# A minibinder for a gamma-butyrobetaine hydroxylase-like domain

Our target is a gamma-butyrobetaine hydroxylase-like N-terminal domain-containing protein from a Rickettsiales bacterium.

Target sequence: MKTPIPKRIKLVKDKDKVLFEYDNGNYLVLSSTYLRFKSPSAENKFNKNKDESFFSKVKLVKIEKVGNYAIKLVFDDNHSTGIYSWAYITQIGQEYQKTLNP

Starting binder, 84 residues: QEIDIDLNTVLKIIYYDKNRIEFKSINKKTGKEGKLIIDYKKRRIIIEDDGKIYILDNASKAFLELFLESIYPFLTKKDLALLQ

Structure prediction before any mutation:
Amino acid sequence: MKTPIPKRIKLVKDKDKVLFEYDNGNYLVLSSTYLRFKSPSAENKFNKNKDESFFSKVKLVKIEKVGNYAIKLVFDDNHSTGIYSWAYITQIGQEYQKTLNP
Amino acid sequence: QEIDIDLNTVLKIIYYDKNRIEFKSINKKTGKEGKLIIDYKKRRIIIEDDGKIYILDNASKAFLELFLESIYPFLTKKDLALLQ
Repeated sequence: MKTPIPKRIKLVKDKDKVLFEYDNGNYLVLSSTYLRFKSPSAENKFNKNKDESFFSKVKLVKIEKVGNYAIKLVFDDNHSTGIYSWAYITQIGQEYQKTLNP
Repeated sequence: QEIDIDLNTVLKIIYYDKNRIEFKSINKKTGKEGKLIIDYKKRRIIIEDDGKIYILDNASKAFLELFLESIYPFLTKKDLALLQ
């Protein structure tokens, strides 16, 4: 099994979602709310059992590239410690799709 | 904002034991070098890229394994075999 690597990552104009574009023409769209909810930082540990809606007003400030292996997401609630590997993005993207269409 | 991911990078293992893996990164087009350390004992990832240093502390084992999985496409076939 191989982890797909996005070729391009876009923070949309409204700052409320991220588009991940892949070489095979596939793409993944994840909301800032969902990304904040799934942030893999130790700081986010206290939000383990909380609903995604807890972050419903949270938007992104910027995306930072971390080598070619991951991104760091900076949110407007001052959370900036989450580093999202490509495999993690795939994992949480698959989890998100299951919630939309079981 | 748009970010393009550069696929011209090669990672080479320069140190490996049960506690950590250290890599040298090399951009095949520019010759620029960097460093990646995945430390399972300290629960830490260190990345030096383009003069910037990123440190992730307090990583879970599961997160470190996912991070390692994300770098497989950048490894040589020889080094990938060493990790499997």

The site combines the target's strand edge from Lys7 to Leu11, a turn from Val66 to Tyr69, and a patch around Pro40 and Ile83 to Tyr88. Every structure and binding change here is computed, with no experimental confirmation. Each design puts substitutions into the current lead, the best binder so far, and is compared with it.

## The strand edge, the helix and the sheet

We begin with glutamate 2 to aspartate, isoleucine 3 to leucine and serine 70 to phenylalanine. Glu2 forms a salt bridge with target Lys10, Ile3 pairs with target Ile9, and Ser70 hydrogen-bonds to target Ser85 and the Trp86–Ala87 backbone. The design scores far below the lead, with no reliable placement on the target. A bulky ring probably cannot fit the serine's space, though the other substitutions may contribute.

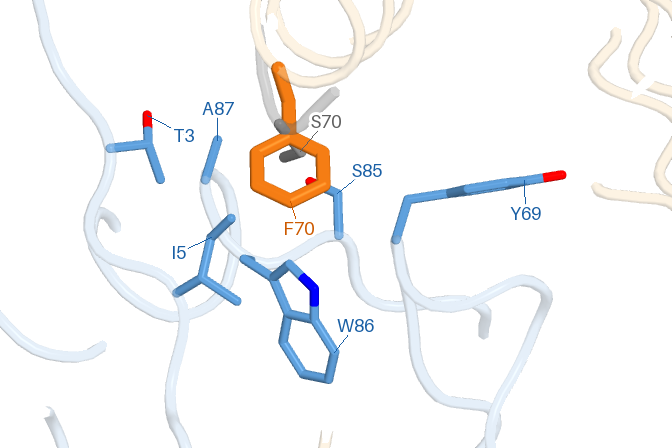
Serine 70 to phenylalanine near target Ser85, Trp86 and Ala87, with the old side chain gray, the new one orange and the target blue. Throughout, dashed lines are the polar contacts of just the one model drawn; the text follows the consensus of the predictions, so the two can differ.

Next come leucine 11 to arginine and leucine 36 to asparagine. The first leucine rests on target Tyr69, and the second grazes it. The pair is predicted to destabilize the complex. Arg11 hydrogen-bonds to target Asn68 and Asn36 to Tyr69, but binder Thr9 loses its bond to Asn68. The new bonds may not repay burying polar groups.

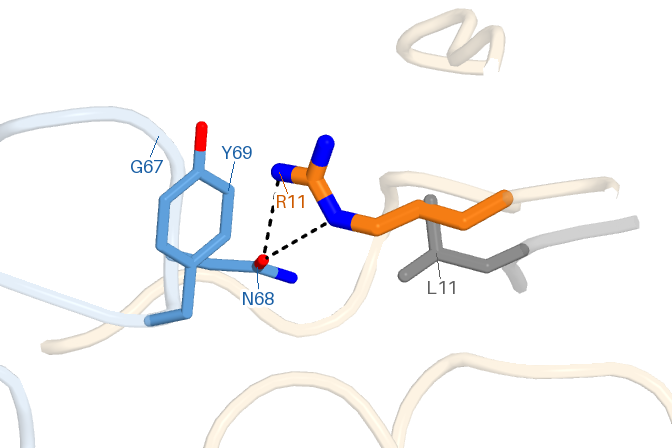
Leucine 11 to arginine beside target Asn68 and Tyr69.

Now take isoleucine 3 to aspartate, aspartate 4 to glutamine and serine 70 to glycine. Ile3 lies against target Ile63 and Lys65, Asp4 bridges to target Arg8, and Ser70 bonds near target Trp86. These are predicted to be tolerated, with little change. The backbone pairing survives, and binder Glu2 takes over the Arg8 bridge. Gly70 makes scant contact, suggesting that smallness matters more there than hydrogen bonding.

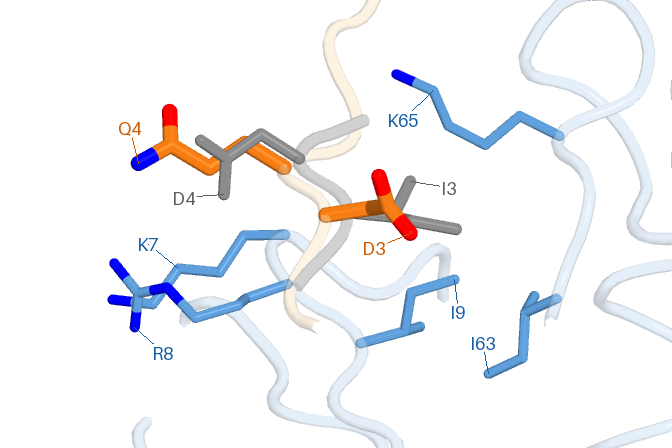
Isoleucine 3 to aspartate and aspartate 4 to glutamine, with target Arg8, Ile9, Ile63 and Lys65.

Leucine 36 to isoleucine and leucine 66 to methionine alter residues at the fringe of target Tyr69 and against target Ala87 and Tyr88, respectively. The design scores level with the lead. Ile36 meets Tyr69 and Met66 also reaches target Gln91, without evident benefit.

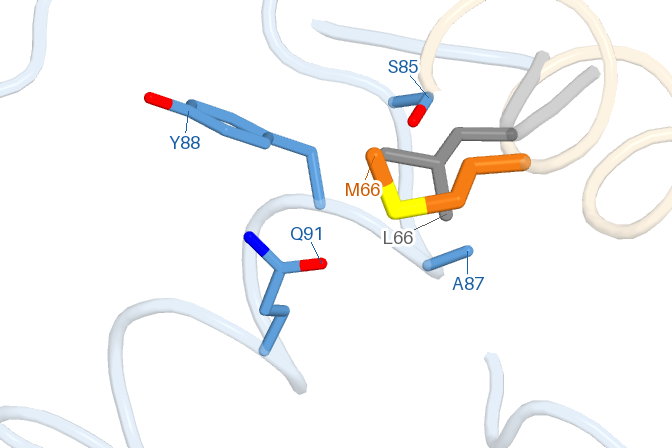
Leucine 66 to methionine near target Ala87, Tyr88 and Gln91.

## Around the target's turn and amino terminus

Serine 25 to leucine comes with isoleucine 47 to glutamine. Ser25 hardly reaches target Tyr69, while Ile47 covers it and Val66. The combination is predicted to be very damaging. Both new residues contact Tyr69, Gln47 with a hydrogen bond, but binder Leu11 loses touch with it. Crowding, or an amide in a nonpolar patch, could be responsible.

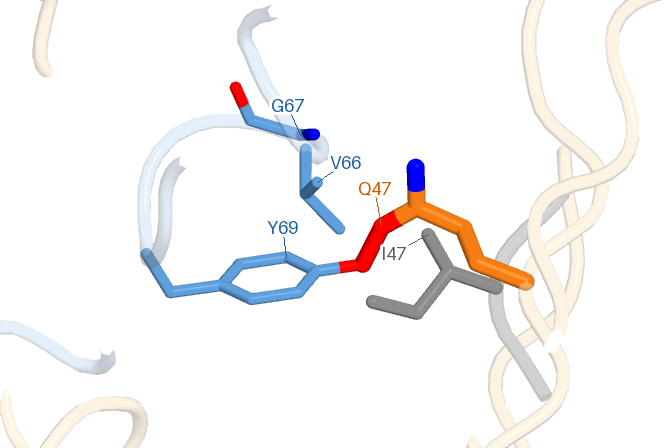
Isoleucine 47 to glutamine beside target Val66 and Tyr69.

Consider glutamate 2 to glutamine, isoleucine 47 to valine and glutamate 69 to arginine. On the target, these residues touch Lys10, the Val66–Tyr69 patch, and Thr3 and Ala87, respectively. Predicted stability is essentially unchanged. Gln2 lies against target Arg8 and Lys10, Arg69 bonds to Thr3 through its backbone, and Val47 preserves the nonpolar contacts. Neither glutamate appears essential.

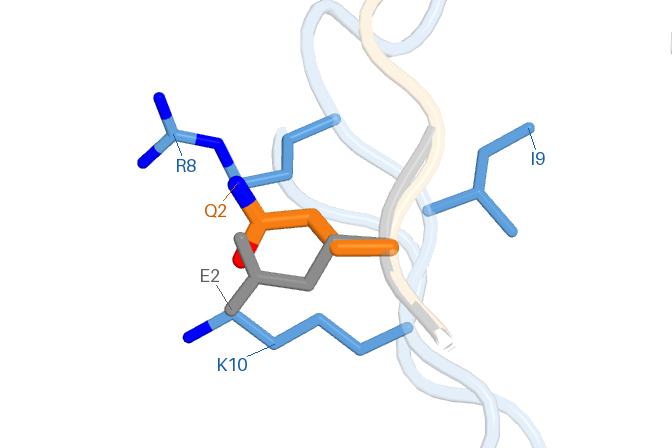
Glutamate 2 to glutamine beside target Arg8 and Lys10.

Glutamate 2 to glutamine returns, with isoleucine 3 to valine and leucine 7 to phenylalanine. The first two residues line the target's strand edge, and Leu7 brushes target Ile5. All three together are predicted to be tolerated, without gain. Val3 retains the isoleucine's contacts, and Phe7 reaches target Ile5 and Lys7, perhaps too peripherally to matter.

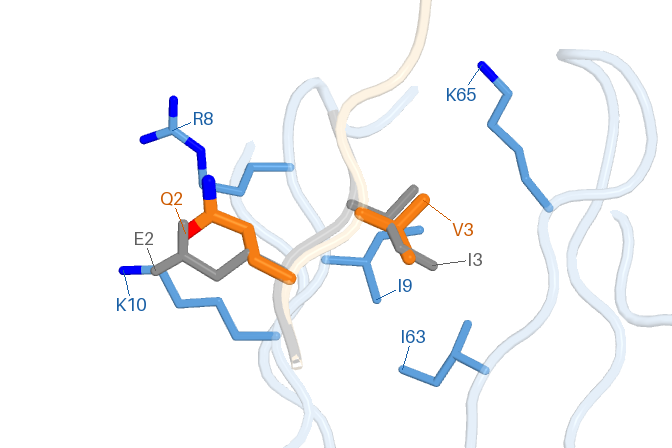
Isoleucine 3 to valine and glutamate 2 to glutamine along target Arg8, Ile9 and Lys10.

We turn to lysine 12 to glutamate and phenylalanine 74 to glutamate. Lys12 has no persistent partner, whereas Phe74 sits against target Ile5, Asn68 and Tyr69. This design scores below the lead. Neither glutamate holds a contact, and binder Pro73 leaves target Ile5. Losing the ring's nonpolar surface is the likely cost.

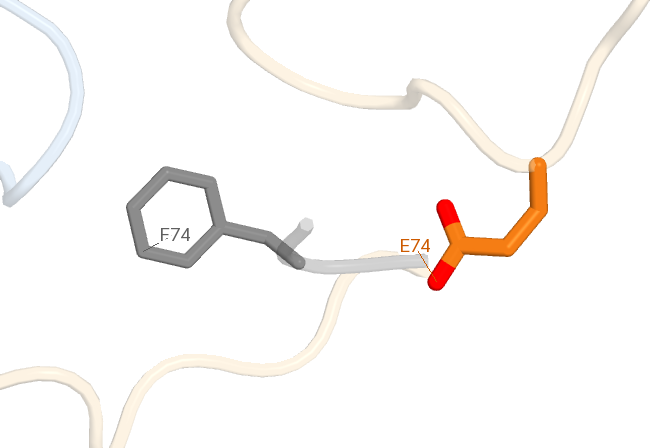
Phenylalanine 74 to glutamate, with the old binder overlaid on the new pose and no target residue near enough to draw.

Another design combines leucine 7 to phenylalanine, isoleucine 47 to leucine and glutamate 69 to tyrosine, at positions facing target Ile5, Val66 and Tyr69, and Thr3 and Ala87. It scores about the same as the lead. Phe7 gains contact, Tyr69 of the binder bonds to target Thr3 through its backbone, and Leu47 keeps both partners. Position 47 seems to accept several aliphatic shapes.

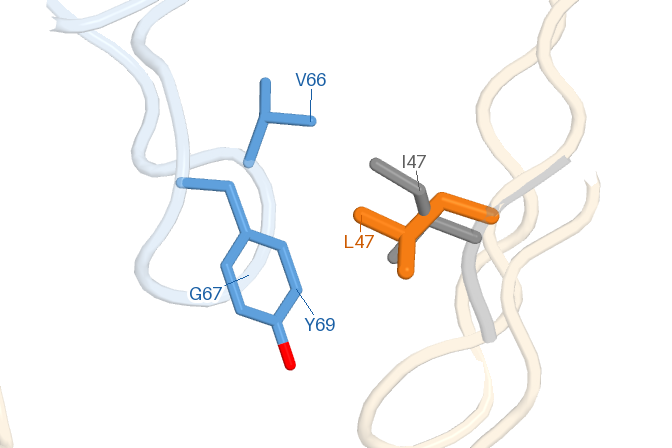
Isoleucine 47 to leucine against target Val66 and Tyr69.

## The residues surrounding target Tyr69

Here we have serine 25 to isoleucine, aspartate 49 to threonine and phenylalanine 67 to isoleucine. Ser25 skims target Tyr69, Asp49 touches target Gly67, and Phe67 spans target Tyr69 and Ser85. The set is predicted to destabilize the complex severely. Ile25 presses on Tyr69, Thr49 draws away from Gly67, and Ile67 keeps only Ser85. Both designs enlarging position 25 fare badly, which suggests crowding, although neither isolates it.

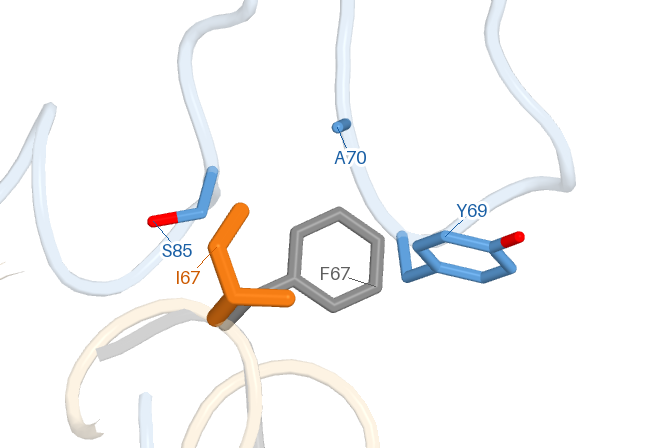
Phenylalanine 67 to isoleucine near target Tyr69 and Ser85.

Tyrosine 54 to alanine accompanies phenylalanine 74 to aspartate. Tyr54 covers target Val66 and bonds to the target Lys65 backbone, while Phe74 contacts target Ile5, Asn68 and Tyr69. The result scores far below the lead. Ala54 keeps Val66 but loses the bond, and Asp74 finds no lasting partner. Removing both rings probably strips away too much buried surface.

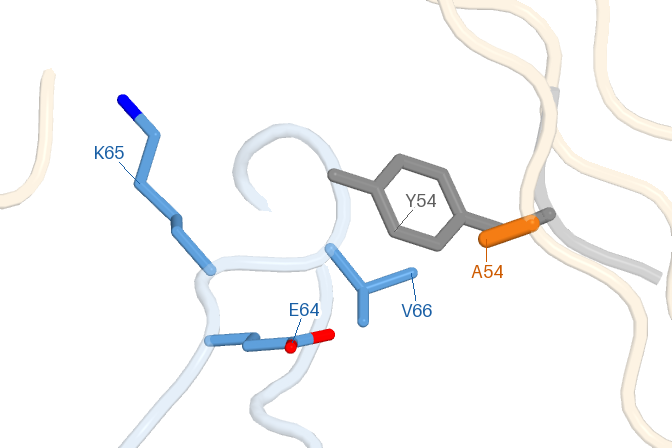
Tyrosine 54 to alanine beside target Lys65 and Val66.

Now for leucine 36 to valine and phenylalanine 67 to methionine. Leu36 only grazes target Tyr69, and Phe67 touches it and Ser85. The pair is predicted to stabilize the complex and becomes the current lead. Val36 settles against Tyr69, while Met67 retains only Ser85. The earlier isoleucines at these positions made the same contacts, so contacts alone cannot explain the gain. Methionine's flexibility may allow an easier fit.

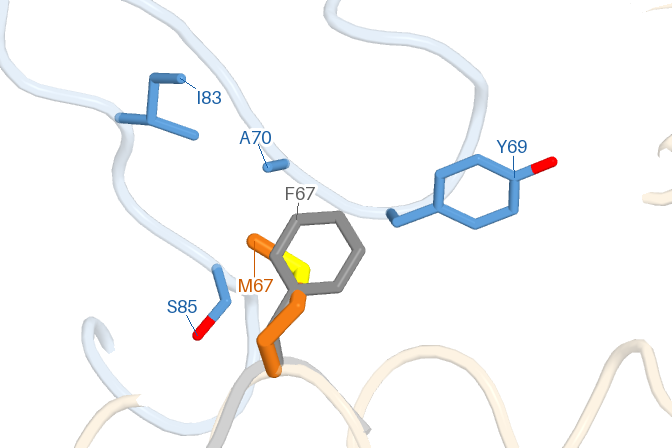
Phenylalanine 67 to methionine near target Tyr69, Ile83 and Ser85.

On this background come leucine 7 to methionine and isoleucine 47 to arginine. Leu7 is marginal to target Ile5, and Ile47 covers target Val66 and Tyr69. A very damaging effect is predicted, and no trustworthy binding arrangement emerges. Burying a charge at position 47 is the likelier cause, consistent with the glutamine design.

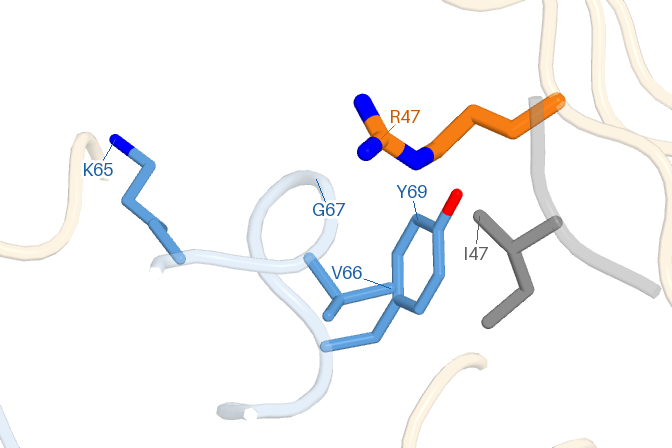
Isoleucine 47 to arginine near target Val66 and Tyr69.

## The rim of the interface

Leucine 7 to phenylalanine is paired with isoleucine 55 to leucine. The original residues just brush target Ile5 and Ile83, respectively. The design scores on a par with the lead. Phe7 lies against Ile5 and Leu55 stays marginal, so extra contact at position 7 again seems to earn little.

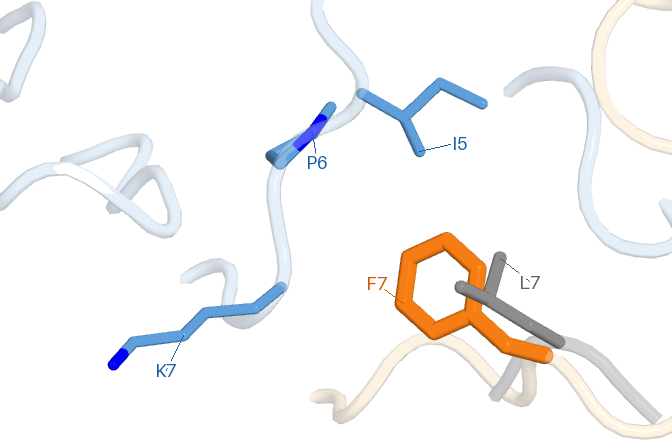
Leucine 7 to phenylalanine beside target Ile5, Pro6 and Lys7.

Then we take leucine 11 to tryptophan and asparagine 58 to glutamate. Leu11 rests on target Tyr69, and the Asn58 backbone bonds to target Lys45. Together they are predicted to be damaging. Glu58 touches target Ala42 without that bond. Trp11, like arginine before it, bonds to target Asn68 while binder Thr9 lets go, suggesting that large residues here displace a useful interaction.

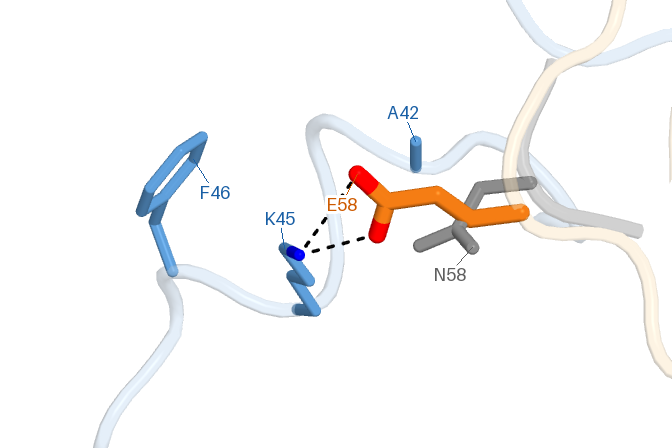
Asparagine 58 to glutamate near target Ala42 and Lys45.

Aspartate 6 to serine joins leucine 56 to glutamine. Asp6 hydrogen-bonds to target Asn68, and Leu56 lies against target Pro40 and Ile83. This design scores above the current lead and replaces it. Ser6 makes little contact, but Gln56 bonds to the backbone of both Pro40 and Ile83. Satisfying those polar groups may help, though either substitution could contribute.

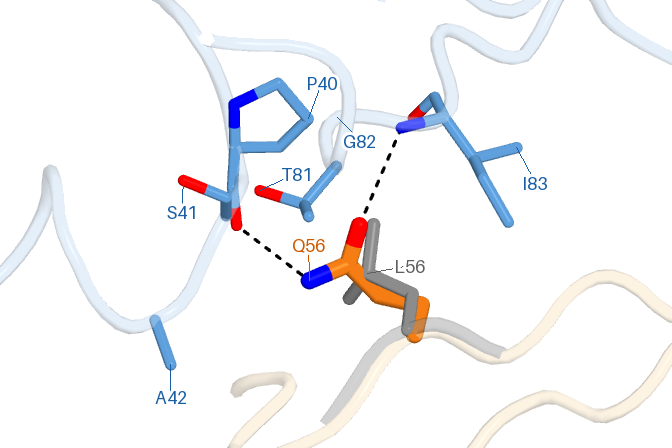
Leucine 56 to glutamine near target Pro40 and Ile83.

Building on that, we have glutamine 1 to serine, phenylalanine 63 to glutamine and aspartate 79 to serine. Gln1 bonds to target Leu11 and Ile63, Phe63 touches target Pro40 and Tyr88, and Asp79 has no regular partner. The trio is predicted to be advantageous and takes the lead. Ser1 keeps only the Leu11 backbone pairing, Gln63 retains both neighbors, and Ser79 stays uninvolved. Binder Tyr54 gains a bond to target Glu64, but binder Gln56 loses its bond to Ile83. These mixed changes leave the gain unexplained.

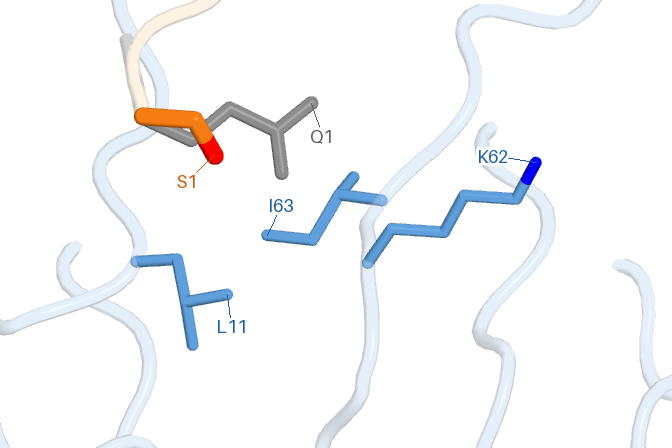
Glutamine 1 to serine beside target Leu11 and Ile63.

## What the target asks of a binder

That design is the overall best, scoring far above the start with a confidently predicted interface. It carries Ser1, Ser6, Val36, Gln56, Gln63, Met67 and Ser79.

Final sequence: SEIDISLNTVLKIIYYDKNRIEFKSINKKTGKEGKVIIDYKKRRIIIEDDGKIYIQDNASKAQLELMLESIYPFLTKKSLALLQ

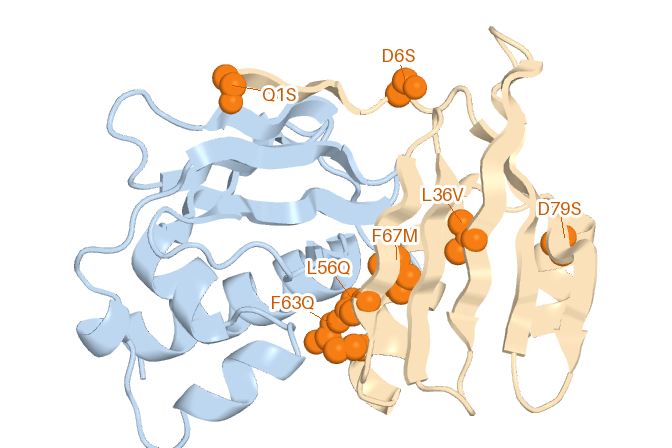
The final complex, with the target pale blue, the binder pale orange and the substituted side chains as orange spheres.

The predictions favor backbone pairing of binder positions 1, 3 and 5 with the target's strand edge, where several side chains can vary. Around target Val66 and Tyr69, they favor modest aliphatic residues at binder positions 11, 36 and 47, flanked by Tyr54 and Phe74, with Thr9 bonded to target Asn68. Near target Pro40 and Ile83 to Tyr88, they favor binder glutamines at 56 and 63, methionine at 67 and a small residue at 70.

Because substitutions were always combined, the warnings remain inferences. The predictions argue against bulk at binder positions 11, 25 and 70, polar or charged residues at 47, and acids in place of Phe74.